# A nanobody on the helical face of FlbT

The target is the flagellar protein FlbT. The surface under the binder is mostly helical and mixes two characters: a greasy strip formed by Leu58, Ile59, Leu62, Ile65, Val76 and Leu80, and an acidic fringe formed by Glu46, Asp67, Glu72 and Asp79. Val19, on a strand, adds another nonpolar spot beside the loop residues Gly17, Gly66 and Asn70.

Target sequence: MPLMLTLKPGERVILAGAVIKNGPTVSHLQIENQVTLLRQKDILTEIEATTPCKKIYLIVQLMYIGDGLNSELAQVYWDLVRDVLTAAPSTNDLISQISAYILNSSFYPALKVAKKLILYEEELIKHATTLG

The binder is a nanobody, numbered sequentially along the chain shown. In the starting design, CDR2 lay along the helices, with Leu53, Trp55 and Leu56 on nonpolar ground and Glu54 close to the like-charged Glu46 of the target. In CDR3, Arg96 and Arg98 formed salt bridges with the target's Glu72 and Asp67, and Tyr100 sat on Leu62 and Ile65.

Starting binder: DVQLVESGGGVVQPGGSLRLSCVASGYTYGIYLTGWYRQAPGKEREKVAHIILEWLQSYADSAKGRFTISRDESKNTVYLQMNSLRPEDTAAYYCRARDYISNRDYWGQGTLVTVSS

Predicted starting complex, target first:
């Protein structure tokens, strides 16, 4: 099924491994085959990855937009997962889902669950801060 | 596309220190991994240290506790601080970078480190 993509002025997307920045006017594109796509709102930058779960998202993002899981990214991912599980065992279900998708080379679904993990982390932080 | 230039090598006595620099130029947008490798005469190139983004360092066993890798994003530069140098650290040191756009490795031409009395 073709995907319709509307880009705001200056909006960036990552499309099929290319980083594309739209020009000064709105663009309307039709993507006719299945390719990797990551909209600006879903792109996490290194500077923004300030928490352990955001770092997991960034690493999965690199797998998704690059050529998948490699030994260097795997080492980073598993180290981060261990740290998060140690600090917050209640993350286990979400992390298990992310890991299963990664092992099946389903990087976009993995990234979507990693977003849920970020949101869960934010709720844990809010709860701890509100009670303190 | 991406060019890496190493500097900071030289001759140093055992127990001494050196700081290697690797400056990246060209289109560096997608670089997520930078590292140092070394090759002594007659040996295969081996990993010394990697840094992924600015916060995950990985070291070969021979480097742990003596070497530190760090990155200065504003200068597109990665450093290898080498302390307590030993004669067996004598090698040509090469910078490596990998990016997610090209999915390729880039290598510098190397800088020579000699540790001898």
């Amino acid at each position: 099924m073709p995907l319709m993509l509307t880009l705001k002025p200056g909006e960036r997307v990552i499309l099929a491994g290319a980083v594309i920045k739209n020009g000064p006017t709105v663009s309307h594109l039709q993507i006719e085959n299945q390719v990797t796509l990551l909209r600006q709102k879903d792109i996490l930058t290194e500077i923004e990855a300030t928490t352990p779960c955001k770092k997991i998202y960034l690493i999965v993002q690199l797998m998704y937009i690059g050529d998948g899981l490699n030994s260097e990214l795997a080492q980073v991912y598993w180290d981060l997962v261990r740290d998060v599980l140690t600090a917050a065992p209640s993350t286990n279900d979400l992390i298990s889902q992310i890991s299963a998708y990664i092992l099946n080379s389903s990087f976009y679904p993995a990234l979507k669950v990693a977003k849920k993990l970020i949101l869960y982390e934010e709720e844990l932080i809010k709860h701890a801060t509100t009670l303190g | 596309d991406v060019q890496l230039v190493e500097s900071g090598g030289g001759v140093v006595q055992p127990g001494g220190s050196l700081r290697l620099s690797c400056v990246a130029s060209g289109y560096t947008y997608g670089i997520y991994l930078t590292g140092w490798y070394r090759q002594a005469p007659g040996k295969e190139r081996e990993k010394v240290a990697h840094i992924i983004l600015e916060w995950l360092q990985s070291y070969a066993d021979s480097a742990k506790g003596r070497f530190t890798i760090s990155r200065d994003e504003s200068k597109n530069t990665v450093y290898l601080q080498m302390n307590s140098l030993r004669p067996e650290d004598t090698a040509a040191y090469y910078c490596r970078a990998r990016d997610y756009i090209s999915n390729r490795d880039y290598w510098g031409q190397g800088t020579l480190v000699t540790v001898s009395s």

Everything below, structures and effects alike, is what a structure prediction model expects, and real binding may differ.

## Round 1: Y100L

The Y100L variant of the binder was predicted to lose affinity, by a large margin, so the starting design stayed the incumbent. Tyr100, in CDR3, had rested on the target's Leu62 and Ile65. The model could not place Leu100 reliably. Leucine is nonpolar too, so greasiness alone was probably not enough here; the lost aromatic ring may be what mattered.

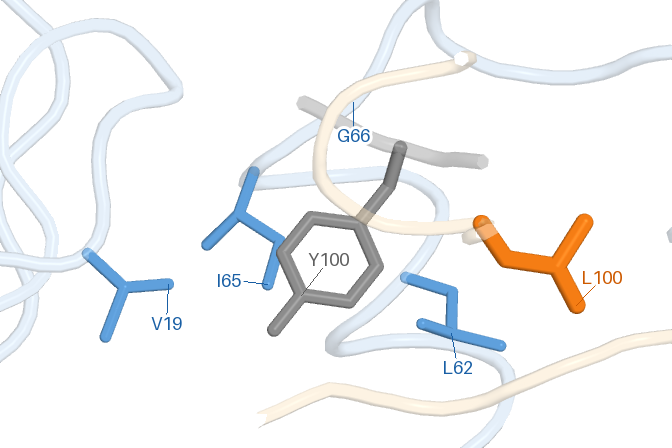
Y100L near the target's Val19, Leu62, Ile65 and Gly66, with the old side chain in gray, the new one in orange and the target's residues in blue. Dashes in these pictures mark polar contacts in a single prediction; the text follows the consensus of the predictions, so the two can differ.

## Round 2: L56F

Here's my read on L56F: probably a large gain in affinity, and it became the incumbent. Leu56, in CDR2, had touched only Val76 of the target. Phe56 reached Lys55, Val76 and Leu80, and the neighboring Trp55 picked up a contact with Glu46. The likely reason is that a larger, aromatic side chain covers more of this nonpolar patch.

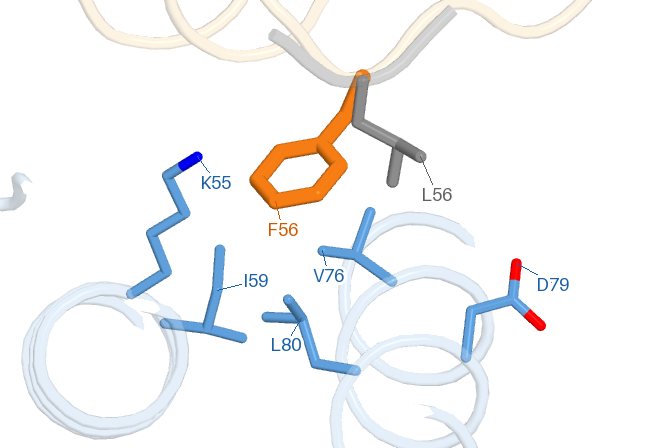
L56F beside the target's Lys55, Ile59, Val76, Asp79 and Leu80.

## Round 3: W55S + F56L + I101V + N103K

Engineered into the incumbent, the combination W55S + F56L + I101V + N103K was predicted to loosen binding to the target greatly, and it was dropped. Trp55 had covered Glu46, Ala49 and Lys55 of the target, while Ser55 made only marginal contact there. Leu56 still lay on the nonpolar patch, and Val101 stayed near Val19. Lys103 even gained a salt bridge with Asp67. Elsewhere, Tyr32 lost Leu62 and Ile52 lost Glu72. The shrinkage of two neighboring CDR2 side chains may have contributed, but four edits came together and none can be blamed alone.

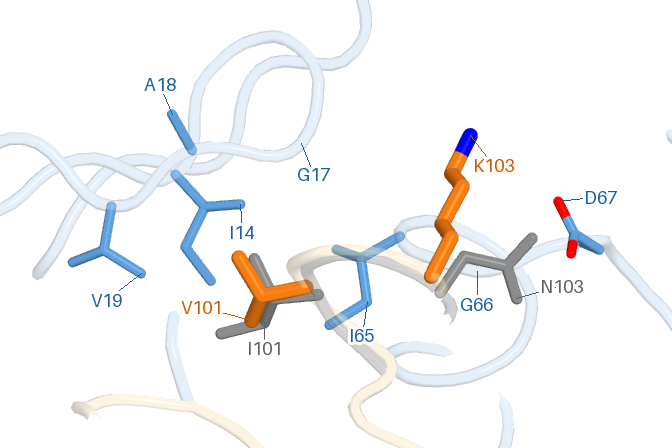
I101V and N103K near the target's Ile14, Val19, Gly66 and Asp67.

## Round 4: Y32I

When Y32I was introduced into the incumbent, predicted binding to the target declined sharply, and the edit was not kept. Tyr32, in CDR1, had sat against Leu62 of the target, and Ile32 did the same. Phe56 gained a contact with Asp79, while Trp55 lost Glu46. Isoleucine lacks tyrosine's ring and hydroxyl, which may matter here, but the contacts do not account for so large a drop.

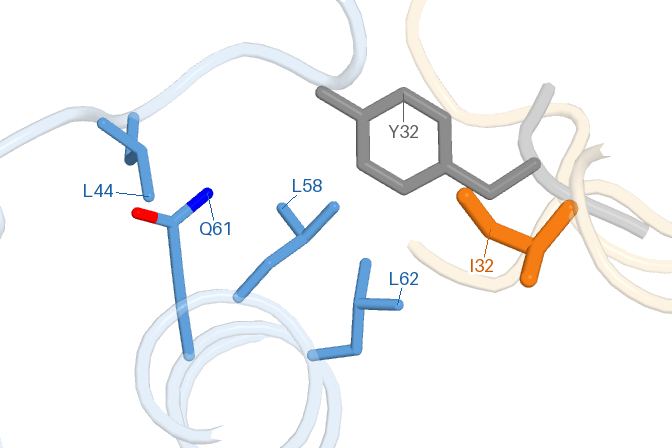
Y32I near the target's Leu44, Leu58, Gln61 and Leu62.

## Round 5: L53H

Predicted binding to the target after L53H: reduced, tentatively, so the incumbent stayed. Leu53, in CDR2, had touched Glu46 and Leu58 of the target. His53 kept Glu46 but exchanged Leu58 for Ile47, and the whole binder shifted. Glu54 lost its backbone hydrogen bond to Glu46, although Tyr32 gained one there. Histidine is more polar than leucine, which probably suits the nonpolar part of this spot less well.

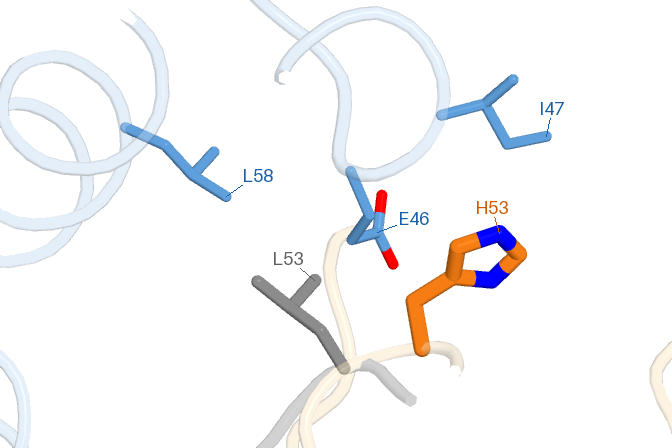
L53H near the target's Glu46, Ile47 and Leu58.

## Round 6: L53R + R98Y

The L53R + R98Y variant of the binder was predicted to lose affinity, again by a large margin, and was set aside. Arg53 touched Glu46 and Ile47 of the target but no longer Leu58. At position 98, in CDR3, the salt bridge with Asp67 disappeared, and Tyr98 found no lasting partner on the target. The binder shifted, and new polar contacts from Lys47 and His50 to Glu72 did not offset the change. Losing a charge pair is a plausible cost, but the two edits cannot be separated.

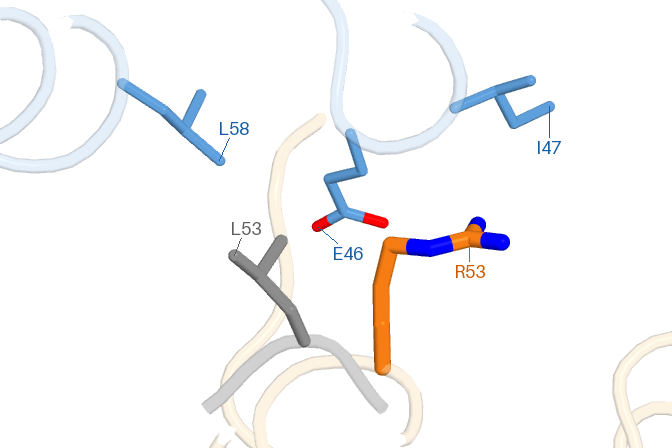
L53R near the target's Glu46, Ile47 and Leu58.

## Round 7: I52V + S58Y

Here's my read on I52V + S58Y: probably a gain in affinity, and the pair was carried forward. Both positions are in CDR2. Ile52 had touched Glu72 of the target, whereas Val52 lay on Val76. Ser58 had made only slight contact with Gln75; Tyr58 covered Gln75 and Val76 and formed a hydrogen bond with Asp79. The framework residue Lys47 also gained a salt bridge with Glu72. A bulkier side chain at 58 may have helped by covering more surface, though the round does not isolate it from I52V.

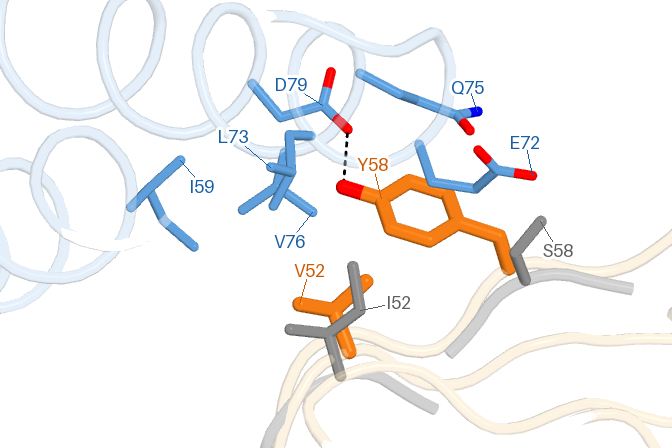
I52V and S58Y near the target's Glu72, Gln75, Val76 and Asp79.

## Round 8: H50T + Y100R

Engineered into the incumbent, H50T + Y100R was predicted to loosen binding to the target, so neither edit was retained. His50, in CDR2, had rested on the target's Glu72; Thr50 had no stable contact. Arg100 kept Ile65 but lost Leu62, and Glu54 lost its backbone hydrogen bond to Glu46. A charged side chain is probably a poor match for the nonpolar pocket around Tyr100, but H50T may share the cost.

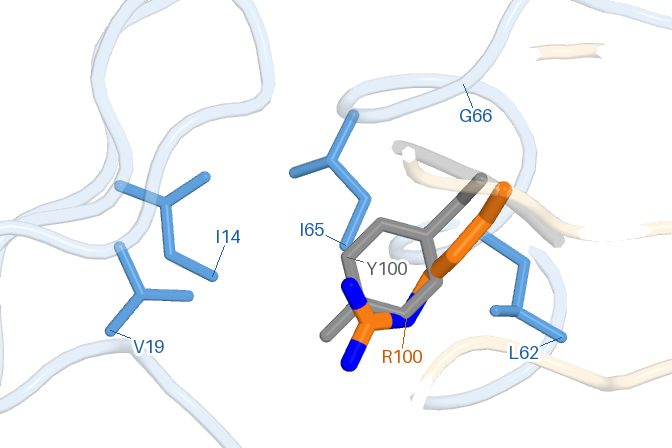
Y100R near the target's Ile14, Val19, Leu62 and Ile65.

## Round 9: Y32I + Q57M

When Y32I + Q57M was introduced into the incumbent, predicted binding to the target declined sharply, and the incumbent stood. Tyr32 had by now touched Leu62 and Leu73 of the target and hydrogen-bonded to Asn70. Ile32 kept only Leu62. Position 57, in CDR2, had no lasting target contact before or after. Lys47 also lost its salt bridge with Glu72. Isoleucine cannot replace tyrosine's hydrogen bond, which may explain part of the loss.

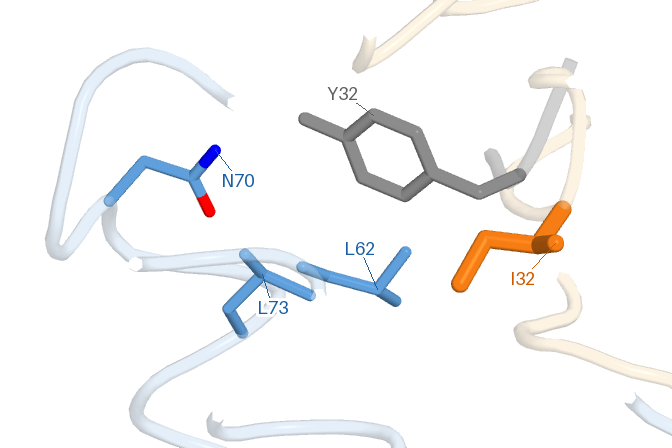
Y32I near the target's Leu62, Asn70 and Leu73.

## Round 10: L33P + Y100I

Predicted binding to the target after L33P + Y100I: greatly reduced, tentatively, and the incumbent was unchanged. Leu33, in CDR1, had touched Glu72 of the target, and Tyr100 had covered Leu62 and Ile65. Neither replacement could be placed reliably. Proline restricts the backbone and isoleucine has no aromatic ring, so either edit could have contributed.

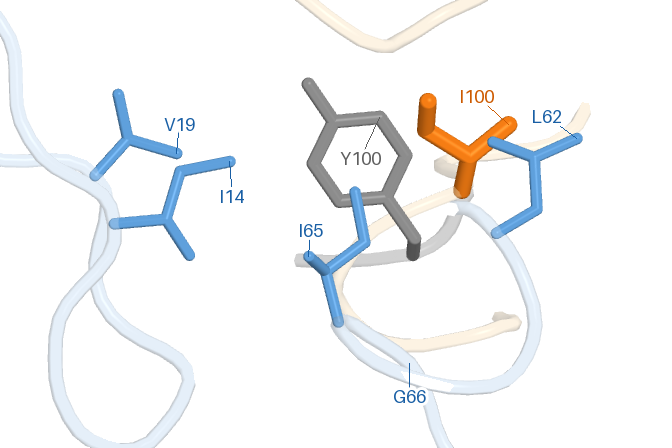
Y100I near the target's Val19, Leu62, Ile65 and Gly66.

## Round 11: D99N

The D99N variant of the binder was predicted to lose affinity, and it was not adopted. Asp99, in CDR3, had no lasting contact with the target, and neither did Asn99. The changes were nearby: Tyr32 lost Leu73 and its hydrogen bond to Asn70, while Tyr100 exchanged Ile65 for Leu73. The edit removes a negative charge, which may act indirectly, but the contacts do not show how.

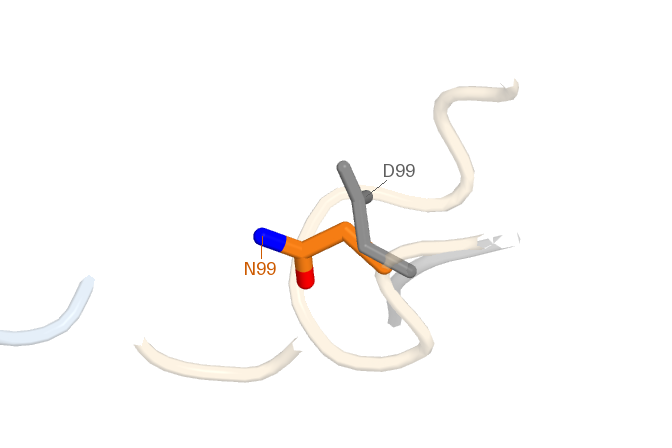
D99N, with no target residue close enough to be drawn.

## Round 12: G30S + E54T + W55S + I101V

Here's my read on G30S + E54T + W55S + I101V: probably a gain in affinity, and the set became the incumbent. Glu54 had put a negative charge close to the target's Glu46. Thr54 kept the backbone hydrogen bond there and added one from its side chain. Ser55 gave up Trp55's contacts with Ala49 and Lys55 but formed hydrogen bonds with Glu46. Val101 barely reached the target, and position 30, in CDR1, made no lasting contact either way. Removing the like charge is a plausible benefit, though the round does not isolate it.

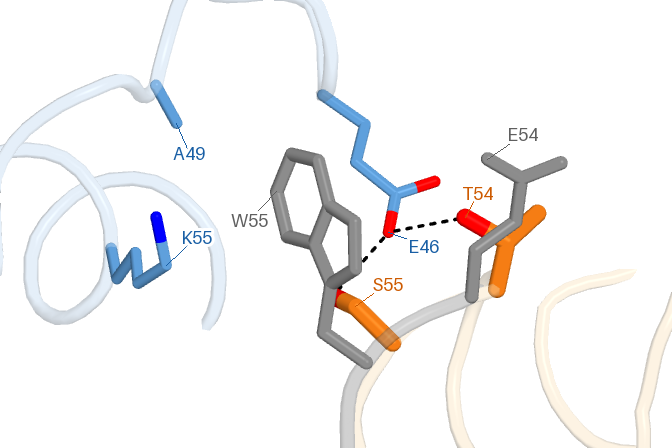
E54T and W55S near the target's Glu46, Ala49 and Lys55.

## Round 13: Y58V

Engineered into the incumbent, Y58V was predicted to preserve binding to the target, with no real difference, so the incumbent kept Tyr58. Tyr58 had covered Gln75, Val76 and Asp79 and hydrogen-bonded to Asp79 and the backbone of Gln75. Val58 kept only the contact with Gln75. His50 gained a hydrogen bond to the backbone of Glu72, and Phe56 gained Leu58, which may have compensated.

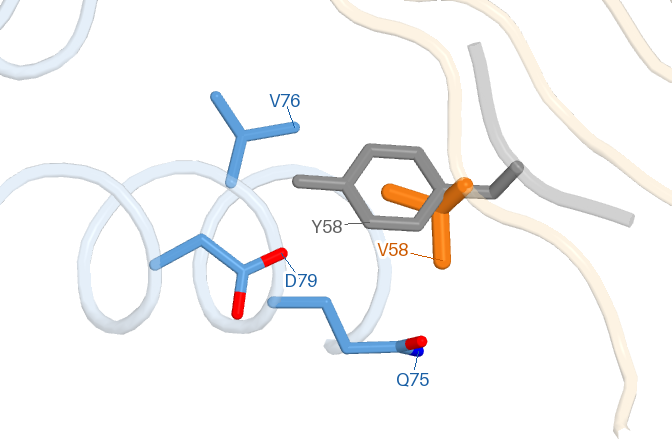
Y58V near the target's Gln75, Val76 and Asp79.

## Round 14: F56L + R98L

When F56L + R98L was introduced into the incumbent, predicted binding to the target declined, and both edits were dropped. Phe56 had spanned Lys55, Ile59, Val76 and Leu80 of the target; Leu56 kept only the first two. Leu98 lost the salt bridge with Asp67 and scarcely met Asn70. Less nonpolar cover and a lost charge pair both fit the decline, but their shares are unknown.

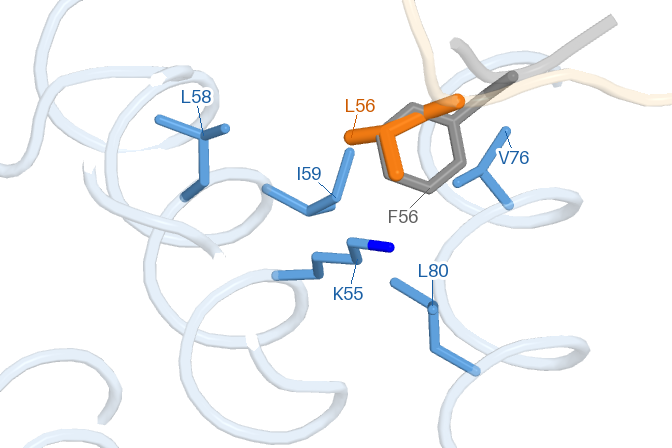
F56L near the target's Lys55, Ile59, Val76 and Leu80.

## Round 15: L53F

Predicted binding to the target after L53F: reduced, tentatively, so the incumbent held. Leu53 had touched Glu46, Leu58 and Leu62 of the target, and Phe53 touched the same three. Only Thr54's packing against Glu46 was lost. Phenylalanine's extra bulk may fit less well here, but the contacts explain little.

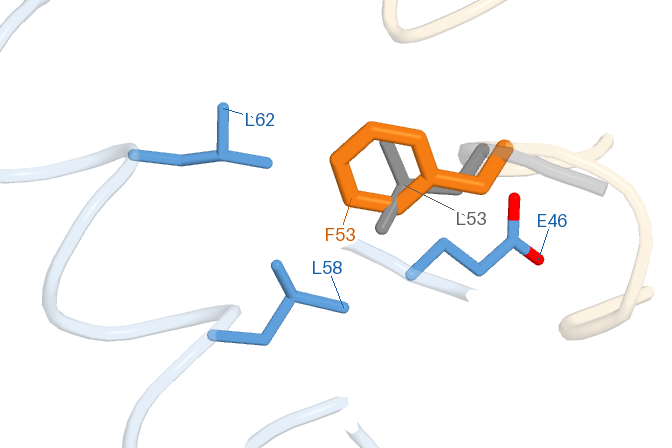
L53F near the target's Glu46, Leu58 and Leu62.

## The overall best

The best design was the incumbent from round 12, carrying G30S, I52V, E54T, W55S, L56F, S58Y and I101V. It was predicted to bind far better than the starting design, with a confidently modelled interface.

Final binder: DVQLVESGGGVVQPGGSLRLSCVASGYTYSIYLTGWYRQAPGKEREKVAHIVLTSFQYYADSAKGRFTISRDESKNTVYLQMNSLRPEDTAAYYCRARDYVSNRDYWGQGTLVTVSS

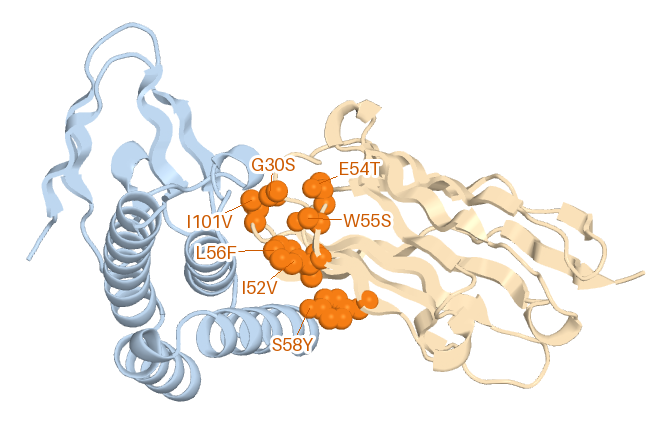
The whole final complex, with the target in pale blue, the binder in pale orange and the side chains that differ from the start as orange spheres.

## What this target wants from a binder

The predictions favor an aromatic side chain at 56, over the target's Lys55, Ile59, Val76 and Leu80. Phenylalanine was far ahead of leucine when tested alone, and both combinations that restored leucine fared worse.

They also favor tyrosine at 32 and 100, around Leu62. Y32I and Y100L each cost a great deal alone, and the combinations that replaced either tyrosine declined too. Position 53 seems to want leucine: histidine and phenylalanine were each worse alone, and arginine was worse alongside R98Y.

Arginine at 98, facing Asp67, looks worth keeping, although both replacements came with other edits. Arg96, paired with Glu72, was never varied. Near Glu46, small side chains that can hydrogen-bond, such as Thr54 and Ser55, appear preferable to a negative charge, but that rests on a combined round. Position 58 is more forgiving, since tyrosine and valine came out level.

The main things to avoid are a polar or bulkier replacement for Leu53 and the loss of the aromatic rings at 32, 56 and 100. Asp99 also deserves caution: it has no lasting target contact, yet changing it was predicted to weaken binding.